Designing a minibinder against a streptococcal DUF2785 protein

The binder covered a mostly helical surface of a DUF2785 domain-containing protein from Streptococcus, where alanines and larger nonpolar side chains lay among histidines and charged residues, bordered by tryptophan-bearing loops. All structures and binding outcomes here were predicted, and none was measured.

Target sequence: RELLFQQALDYLTIEDDWFGFDEKLGWIHTAAHGADFLLAASCHEQFPNDKTEEVWQAIVTCLKKQKQVFSAGEEIRLAQIPVYLLLNEKVTSQELTEWIKELDFPNQEPLDYFRWLNLQHFLSSLYFQLKSHQFLTEELRQAIEGRIETA

The starting design, a two-helix minibinder of 65 residues: MLTKLELSDRVLDAAEAFLDAERYLRKNGYGPDDDSEEAVEARDAFFEARDAFDDAVDAFYRRIN

The predicted pose of the binder on its target:
């Protein structure tokens, strides 16, 4: 069980550039499948509570390593992770707010523009998912809107 | 009706099978243009594992909504 939890934490960080299956077969949704895997693992009652920081790092690493804009809703699946951690009381609204404020995406190379677009889409999805579950507190709203409007 | 724990376990088991099938394709270099019987069978097994994983995930999402 513990090995599967570690595989879920690691999957989003693996190299996503294997074989050219993606456009024709639709099977290269590694970020989407990785997000679904990590969500199920992190919400599992046996998942170690002290590994929440690794969950955050897996999401950030996935967003920062992209070489193209997401085309299969990967940003939506990634955004579900913080939403359900909050709904299952694995994290507090303050912890999520602070994590959003600490996101630091570089602007050094052309690929960083695609990563910035993915971040915008991720934050927009997070915003509306929190709102639809009635968990969009004033602090979360300001943190998310500050990242969208200033980035 | 399956419990949240049972559905989570099914997602984890399906993910393991899906990862194993993916690793098998990578290790053998079976790309989409490889028409060998071995490559076709491996890709078919991979898609079956993917579909099972997606089904397990869908059941899990319906439980935790």
């Amino acid at each position: 069980r513990e090995l599967l939890f570690q595989q879920a934490l690691d999957y989003l960080t693996i190299e996503d550039d294997w074989f050219g299956f993606d456009e024709k077969l639709g099977w290269i949704h590694t970020a989407a499948h990785g997000a679904d895997f990590l969500l199920a693992a992190s919400c599992h009652e046996q998942f170690p509570n002290d590994k929440t920081e690794e969950v955050w790092q897996a999401i950030v690493t996935c967003l920062k390593k992209q070489k193209q804009v997401f085309s299969a809703g990967e940003e939506i699946r990634l955004a579900q992770i913080p939403v359900y951690l909050l709904l299952n009381e694995k994290v507090t609204s303050q912890e999520l707010t602070e994590w959003i404020k600490e996101l630091d995406f570089p602007n050094q190379e052309p690929l960083d523009y695609f990563r910035w677009l993915n971040l915008q889409h991720f934050l927009s999805s997070l915003y509306f998912q929190l709102k639809s579950h009635q968990f969009l507190t004033e602090e979360l709203r300001q943190a998310i809107e500050g990242r969208i409007e200033t980035a | 009706m399956l419990t949240k724990l049972e559905l989570s376990d099914r997602v984890l088991d399906a993910a393991e099978a899906f990862l194993d099938a993916e690793r098998y394709l990578r290790k053998n270099g079976y790309g989409p243009d490889d028409d060998s019987e071995e490559a076709v069978e491996a890709r078919d097994a991979f898609f079956e594992a993917r579909d099972a994983f997606d089904d397990a995930v869908d059941a899990f999402y319906r439980r935790i909504n």

Each step made substitutions in the working design, the best binder up to that point. Residues belong to the binder unless marked as the target's.

Step 1. D9->E lengthened a first-helix acid that formed a salt bridge with target R1 and a hydrogen bond with target H44. Predicted binding was about the same, and D9 stayed. Glutamate kept both interactions, suggesting that either length could reach these partners.

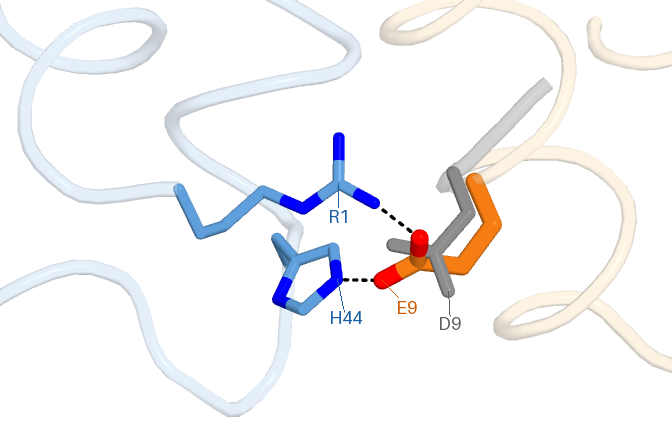
D9->E beside target R1 and H44, with the old side chain gray, the new one orange and target residues blue. These views use one predicted model apiece and draw its polar contacts as dashes; the text counts only contacts that most of the models share.

Step 2. S8->I, L19->Y and E22->H altered the first helix, where S8 touched target H44, L19 lay against target Y11 and F37, and E22 hydrogen-bonded to that tyrosine. The set was computed to be neutral and was dropped. I8 added target C43, Y19 traded target F37 for Q7, and H22 moved to target W18, so gains may have offset losses.

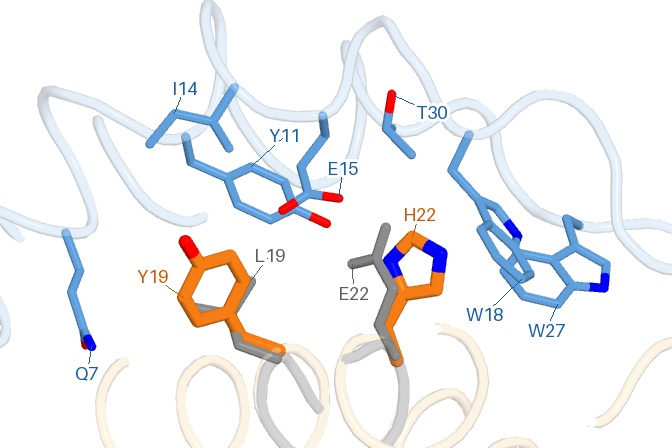
E22->H and L19->Y near target Q7, Y11 and W18.

Step 3. Y61->H replaced a second-helix tyrosine that hydrogen-bonded to target D36 and Q80 and rested on target L39. Predicted binding hardly moved, so Y61 remained. Histidine kept target L39 and Q80 but lost D36, which suggests that bond was dispensable.

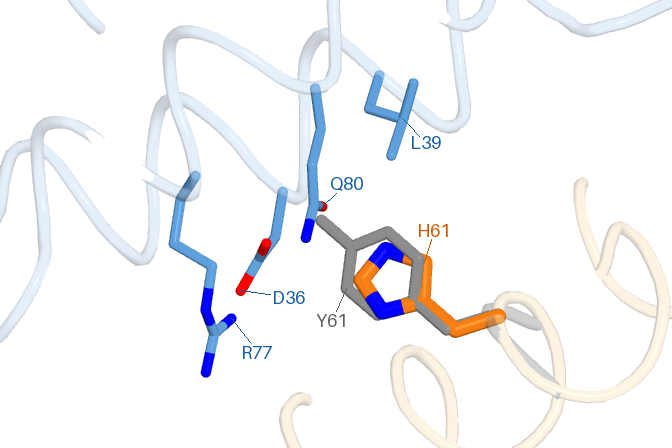
Y61->H among target D36, L39, R77 and Q80.

Step 4. S8->I, E22->Y and R50->E changed residues that contacted target H44, Y11 and H33, respectively. This variant was predicted to bind better and became the working design. I8 lay against target C43 and H44, Y22 reached target I28, and E50, on the second helix, stayed against target H33. Added nonpolar contact may have helped, although no single substitution could be credited.

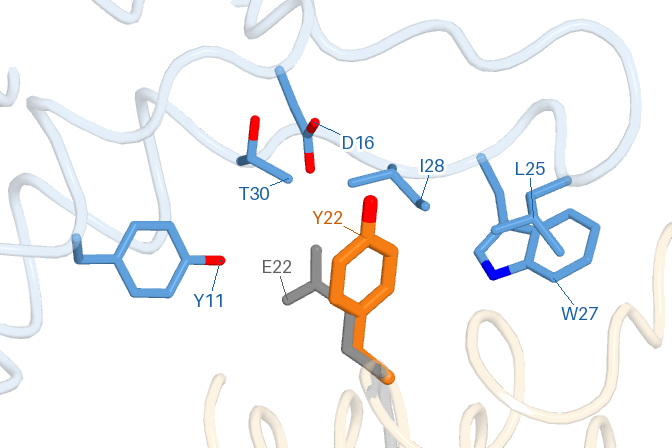
E22->Y near target Y11, W27 and I28.

Step 5. A15->K put a long, charged side chain where a first-helix methyl group met target F37. It was computed to be unfavorable and was discarded. Lysine kept that contact and hydrogen-bonded to target Y11, but binder F53 lost touch with target F37. Crowding or partial burial of the charge probably outweighed the new bond.

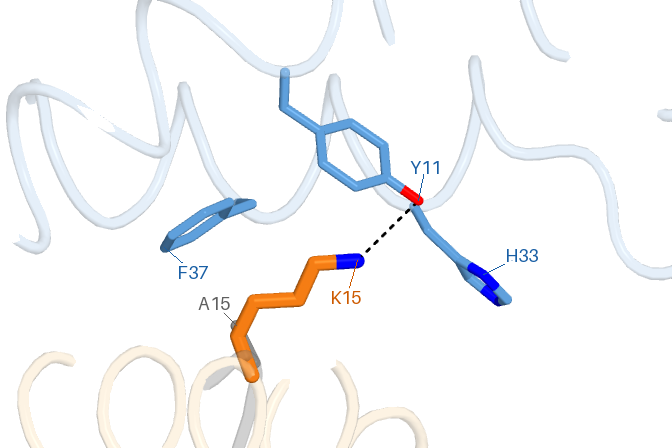
A15->K beside target Y11, H33 and F37.

Step 6. L19->Y, now alone, enlarged the residue lying against target Y11 and F37. With little difference in predicted binding, L19 stayed. Tyrosine kept both neighbors and hydrogen-bonded to the target backbone at T30 and G34. Those bonds may only have repaid the cost of removing its hydroxyl from water.

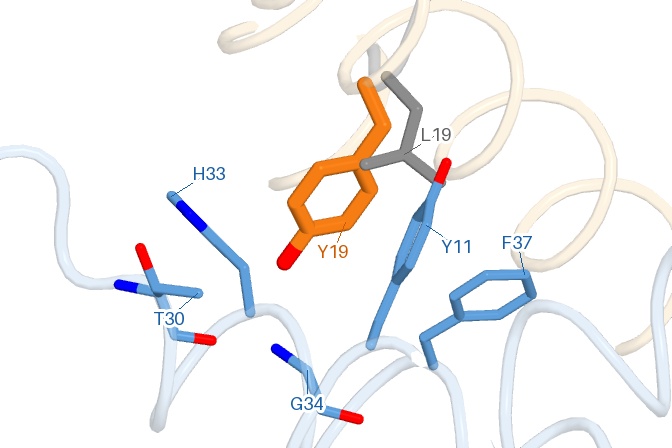
L19->Y with target Y11, T30, G34 and F37.

Step 7. L5->M exchanged a leucine early in the first helix that touched target H44. The substitution was computed to be favorable and was carried forward. Methionine spanned target H44 and E45, plausibly because its unbranched, flexible chain followed this loop more closely.

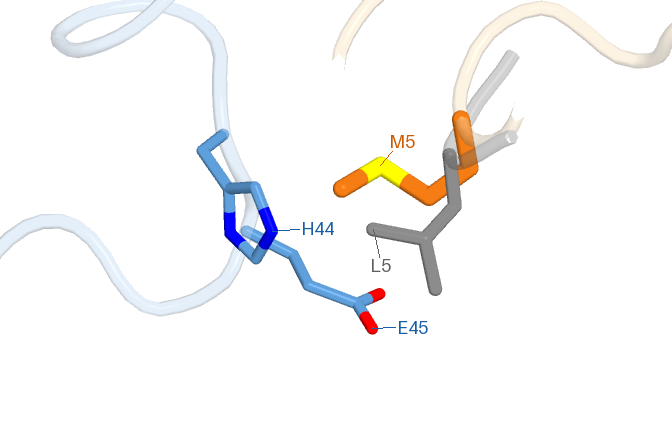
L5->M beside target H44 and E45.

Step 8. D33->K changed a loop residue that grazed target K24, while F46->Y and F47->E changed the second helix, where F46 had no lasting contact and F47 rested on target L25. Predicted binding was essentially unchanged, and none was kept. All three new side chains only brushed the target, suggesting a tolerant edge of the interface.

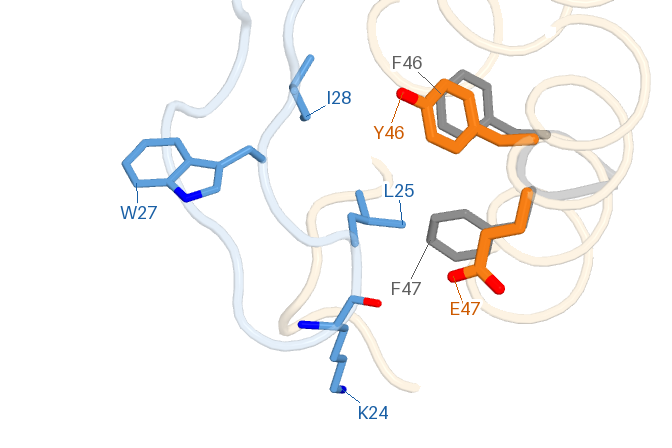
F46->Y and F47->E near target K24, L25, W27 and I28.

Step 9. D9->E came with R43->H and F46->Y. D9 had engaged target R1 and H44, second-helix R43 had touched target L25, and F46 had lacked a stable partner. Predicted to bind better, this became the working design. E9 and H43 kept their predecessors' partners, and Y46 skimmed target W27, I28 and H29. Elsewhere, L19 regained target F37, and R26 traded a salt bridge with target E15 for one with D17. These modest shifts did not clearly explain the gain.

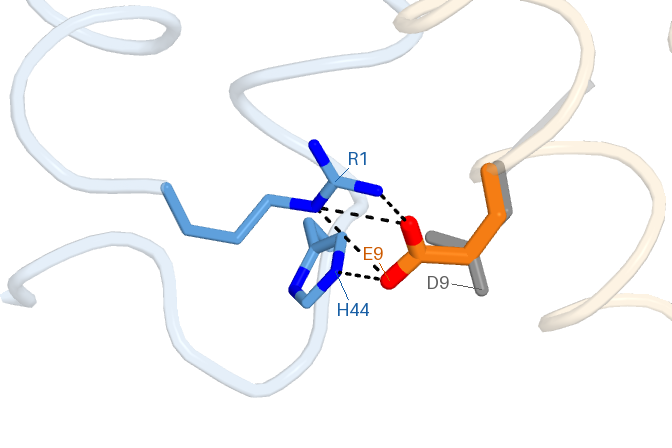
D9->E with target R1 and H44.

Step 10. R23->L, R26->L and Y30->R altered the end of the first helix and the following loop. R23 had grazed target Q7, Y30 had grazed target W18, and R26 had lain on that tryptophan while pairing with target D16 and D17. The variant was predicted to bind worse and was set aside. L26 still touched target W18, but L23 and R30 held no contact. Losing the salt bridges was the likeliest cause.

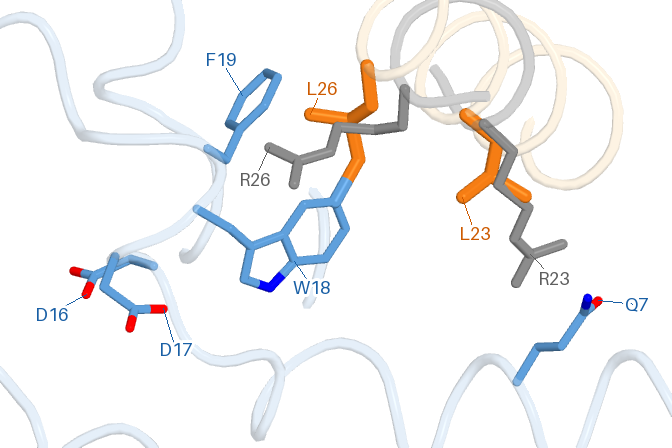
R26->L and R23->L near target Q7, D16, D17 and W18.

Step 11. A15->G, Y24->V and Y61->K replaced the alanine against target F37, a first-helix tyrosine without regular contact, and the tyrosine against target D36, L39 and R77. The computed effect was negligible, and the working design stood. G15 scarcely reached target F37, and V24 stayed clear. K61 formed a salt bridge with target D36 and a hydrogen bond with Q80, perhaps offset by repulsion from target R77.

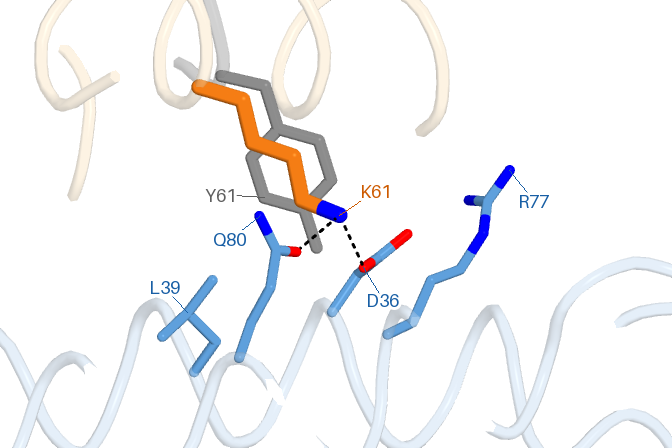
Y61->K among target D36, L39, R77 and Q80.

Step 12. R23->E, D35->N and F53->P were combined. R23 had brushed target Q7, loop residue D35 had no consistent partner, and F53 had nestled against target H33, D36 and F37. Predicted binding was far worse, and the set was rejected. E23 and P53 made no lasting contact, N35 grazed target K24, and D54 lost its hydrogen bond to target H33. Proline probably did most of the harm, removing a central ring and disturbing the second helix.

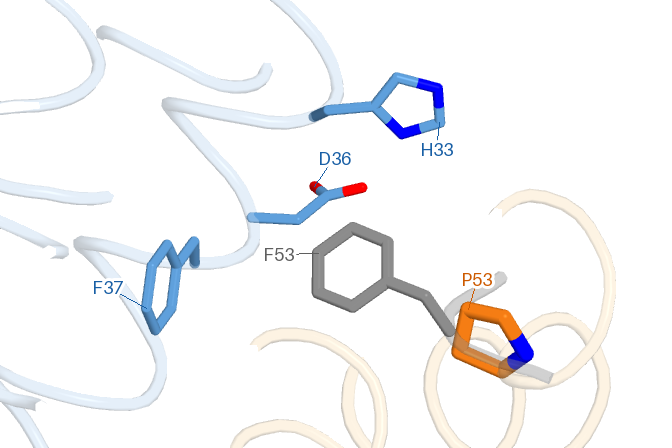
F53->P facing target H33, D36 and F37.

Step 13. M5->L, E9->D and Y46->F restored three starting residues. M5 had covered target H44 and E45, E9 had engaged target R1 and H44, and Y46 had skimmed the target's W27 loop. The reversal was computed to be unfavorable and was not adopted. D9 kept both partners, but L5 lost target E45 and F46 fell out of contact. Together with step 7, this pointed to methionine as part of the difference.

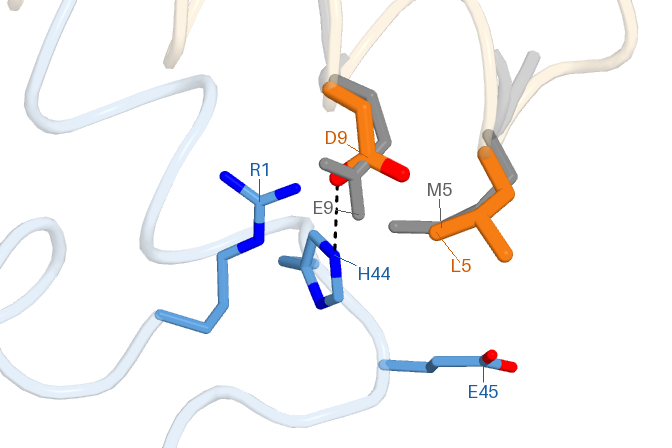
E9->D and M5->L beside target R1, H44 and E45.

Step 14. K4->L, I8->L and G31->A changed a first-helix lysine that grazed target N88, the isoleucine against target A40, C43 and H44, and a loop glycine that grazed target W18. The result was predicted to bind far worse and was dropped. L4 and A31 found no stable partner, L8 kept only target A40, and F60 lost target A40 and C43. Leucine's different branching may have loosened this patch, though replacing glycine could also have strained the loop.

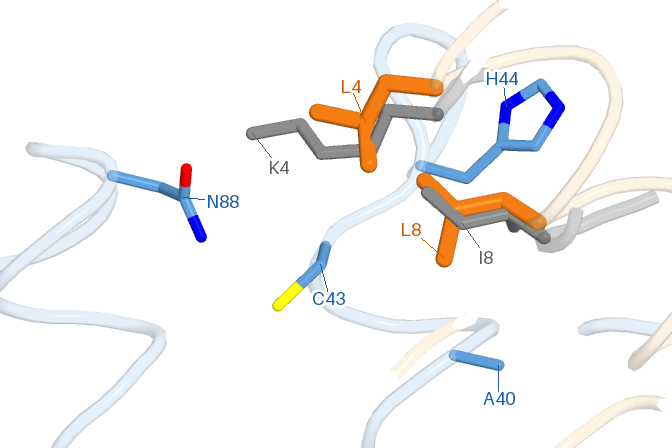
I8->L and K4->L near target A40, C43, H44 and N88.

Step 15. A15->G, on its own, removed the methyl group against target F37. It was computed to be roughly neutral, so alanine remained. Glycine made only glancing contact there. Given the lysine result, staying small seemed to matter more than the methyl contact itself.

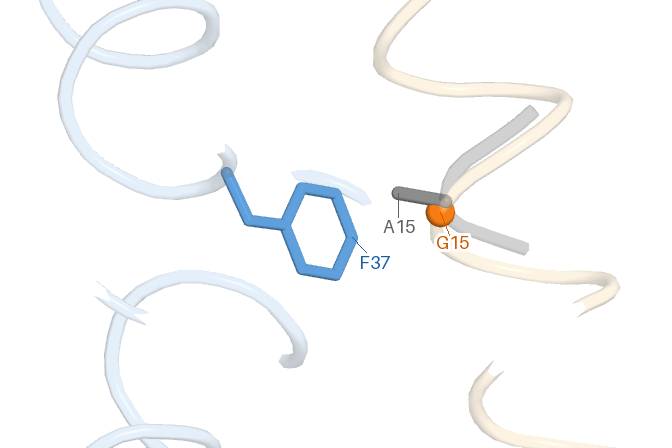
A15->G beside target F37.

Step 16. M5->D, I8->Y and E9->Q changed three residues around target H44, which also contacted target E45, A40 and C43, and R1, respectively. The combination was computed to be strongly unfavorable and was discarded. D5 placed negative charge beside target E45, and Q9 kept only a hydrogen bond to target R1. Y8 retained isoleucine's partners and hydrogen-bonded to target N88, so the charge changes were the more evident suspects.

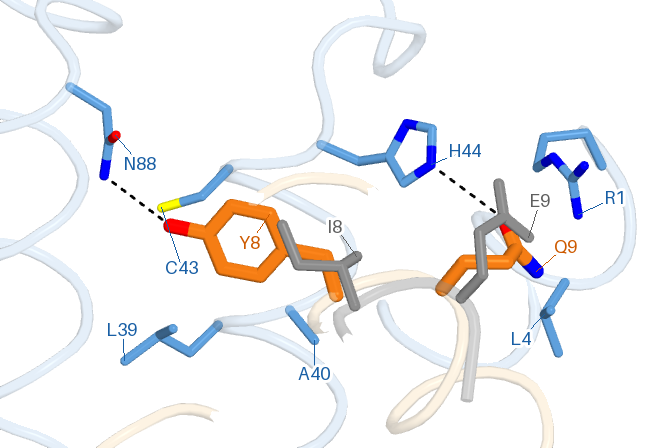
I8->Y and E9->Q near target R1, A40, C43, H44 and N88.

The best design overall came from step 9 and was predicted to bind far better than the start, with a confidently modelled interface. It carried L5->M, S8->I, D9->E, E22->Y, R43->H, F46->Y and R50->E.

Final sequence: MLTKMELIERVLDAAEAFLDAYRYLRKNGYGPDDDSEEAVEAHDAYFEAEDAFDDAVDAFYRRIN

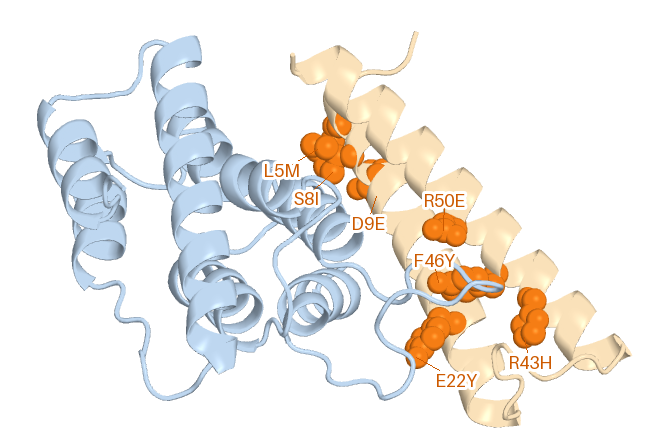
The final complex, with the target pale blue, the binder pale orange and side chains that differ from the start as orange spheres.

The predictions favored a nonpolar face over the target helix running from H33 to C43, supplied by I8, V11, L12, F18, F53, V57 and F60, although most of these were never varied. Around it, they favored methionine at position 5 against target H44 and E45, an acid at 9 facing target R1, a small residue at 15 beside target F37, and arginine at 26 near target D16 and D17. Y22, H43, Y46 and E50 arrived in favorable combinations, leaving their individual value uncertain. Positions 19 and 61 tolerated alternatives, and extra hydrogen bonds did not ensure better predicted binding.

The clearest thing to avoid was lysine at 15. Combined substitutions also argued against proline at 53, leucine at 8, an acid at 5, and removing the charges at 9 and 26.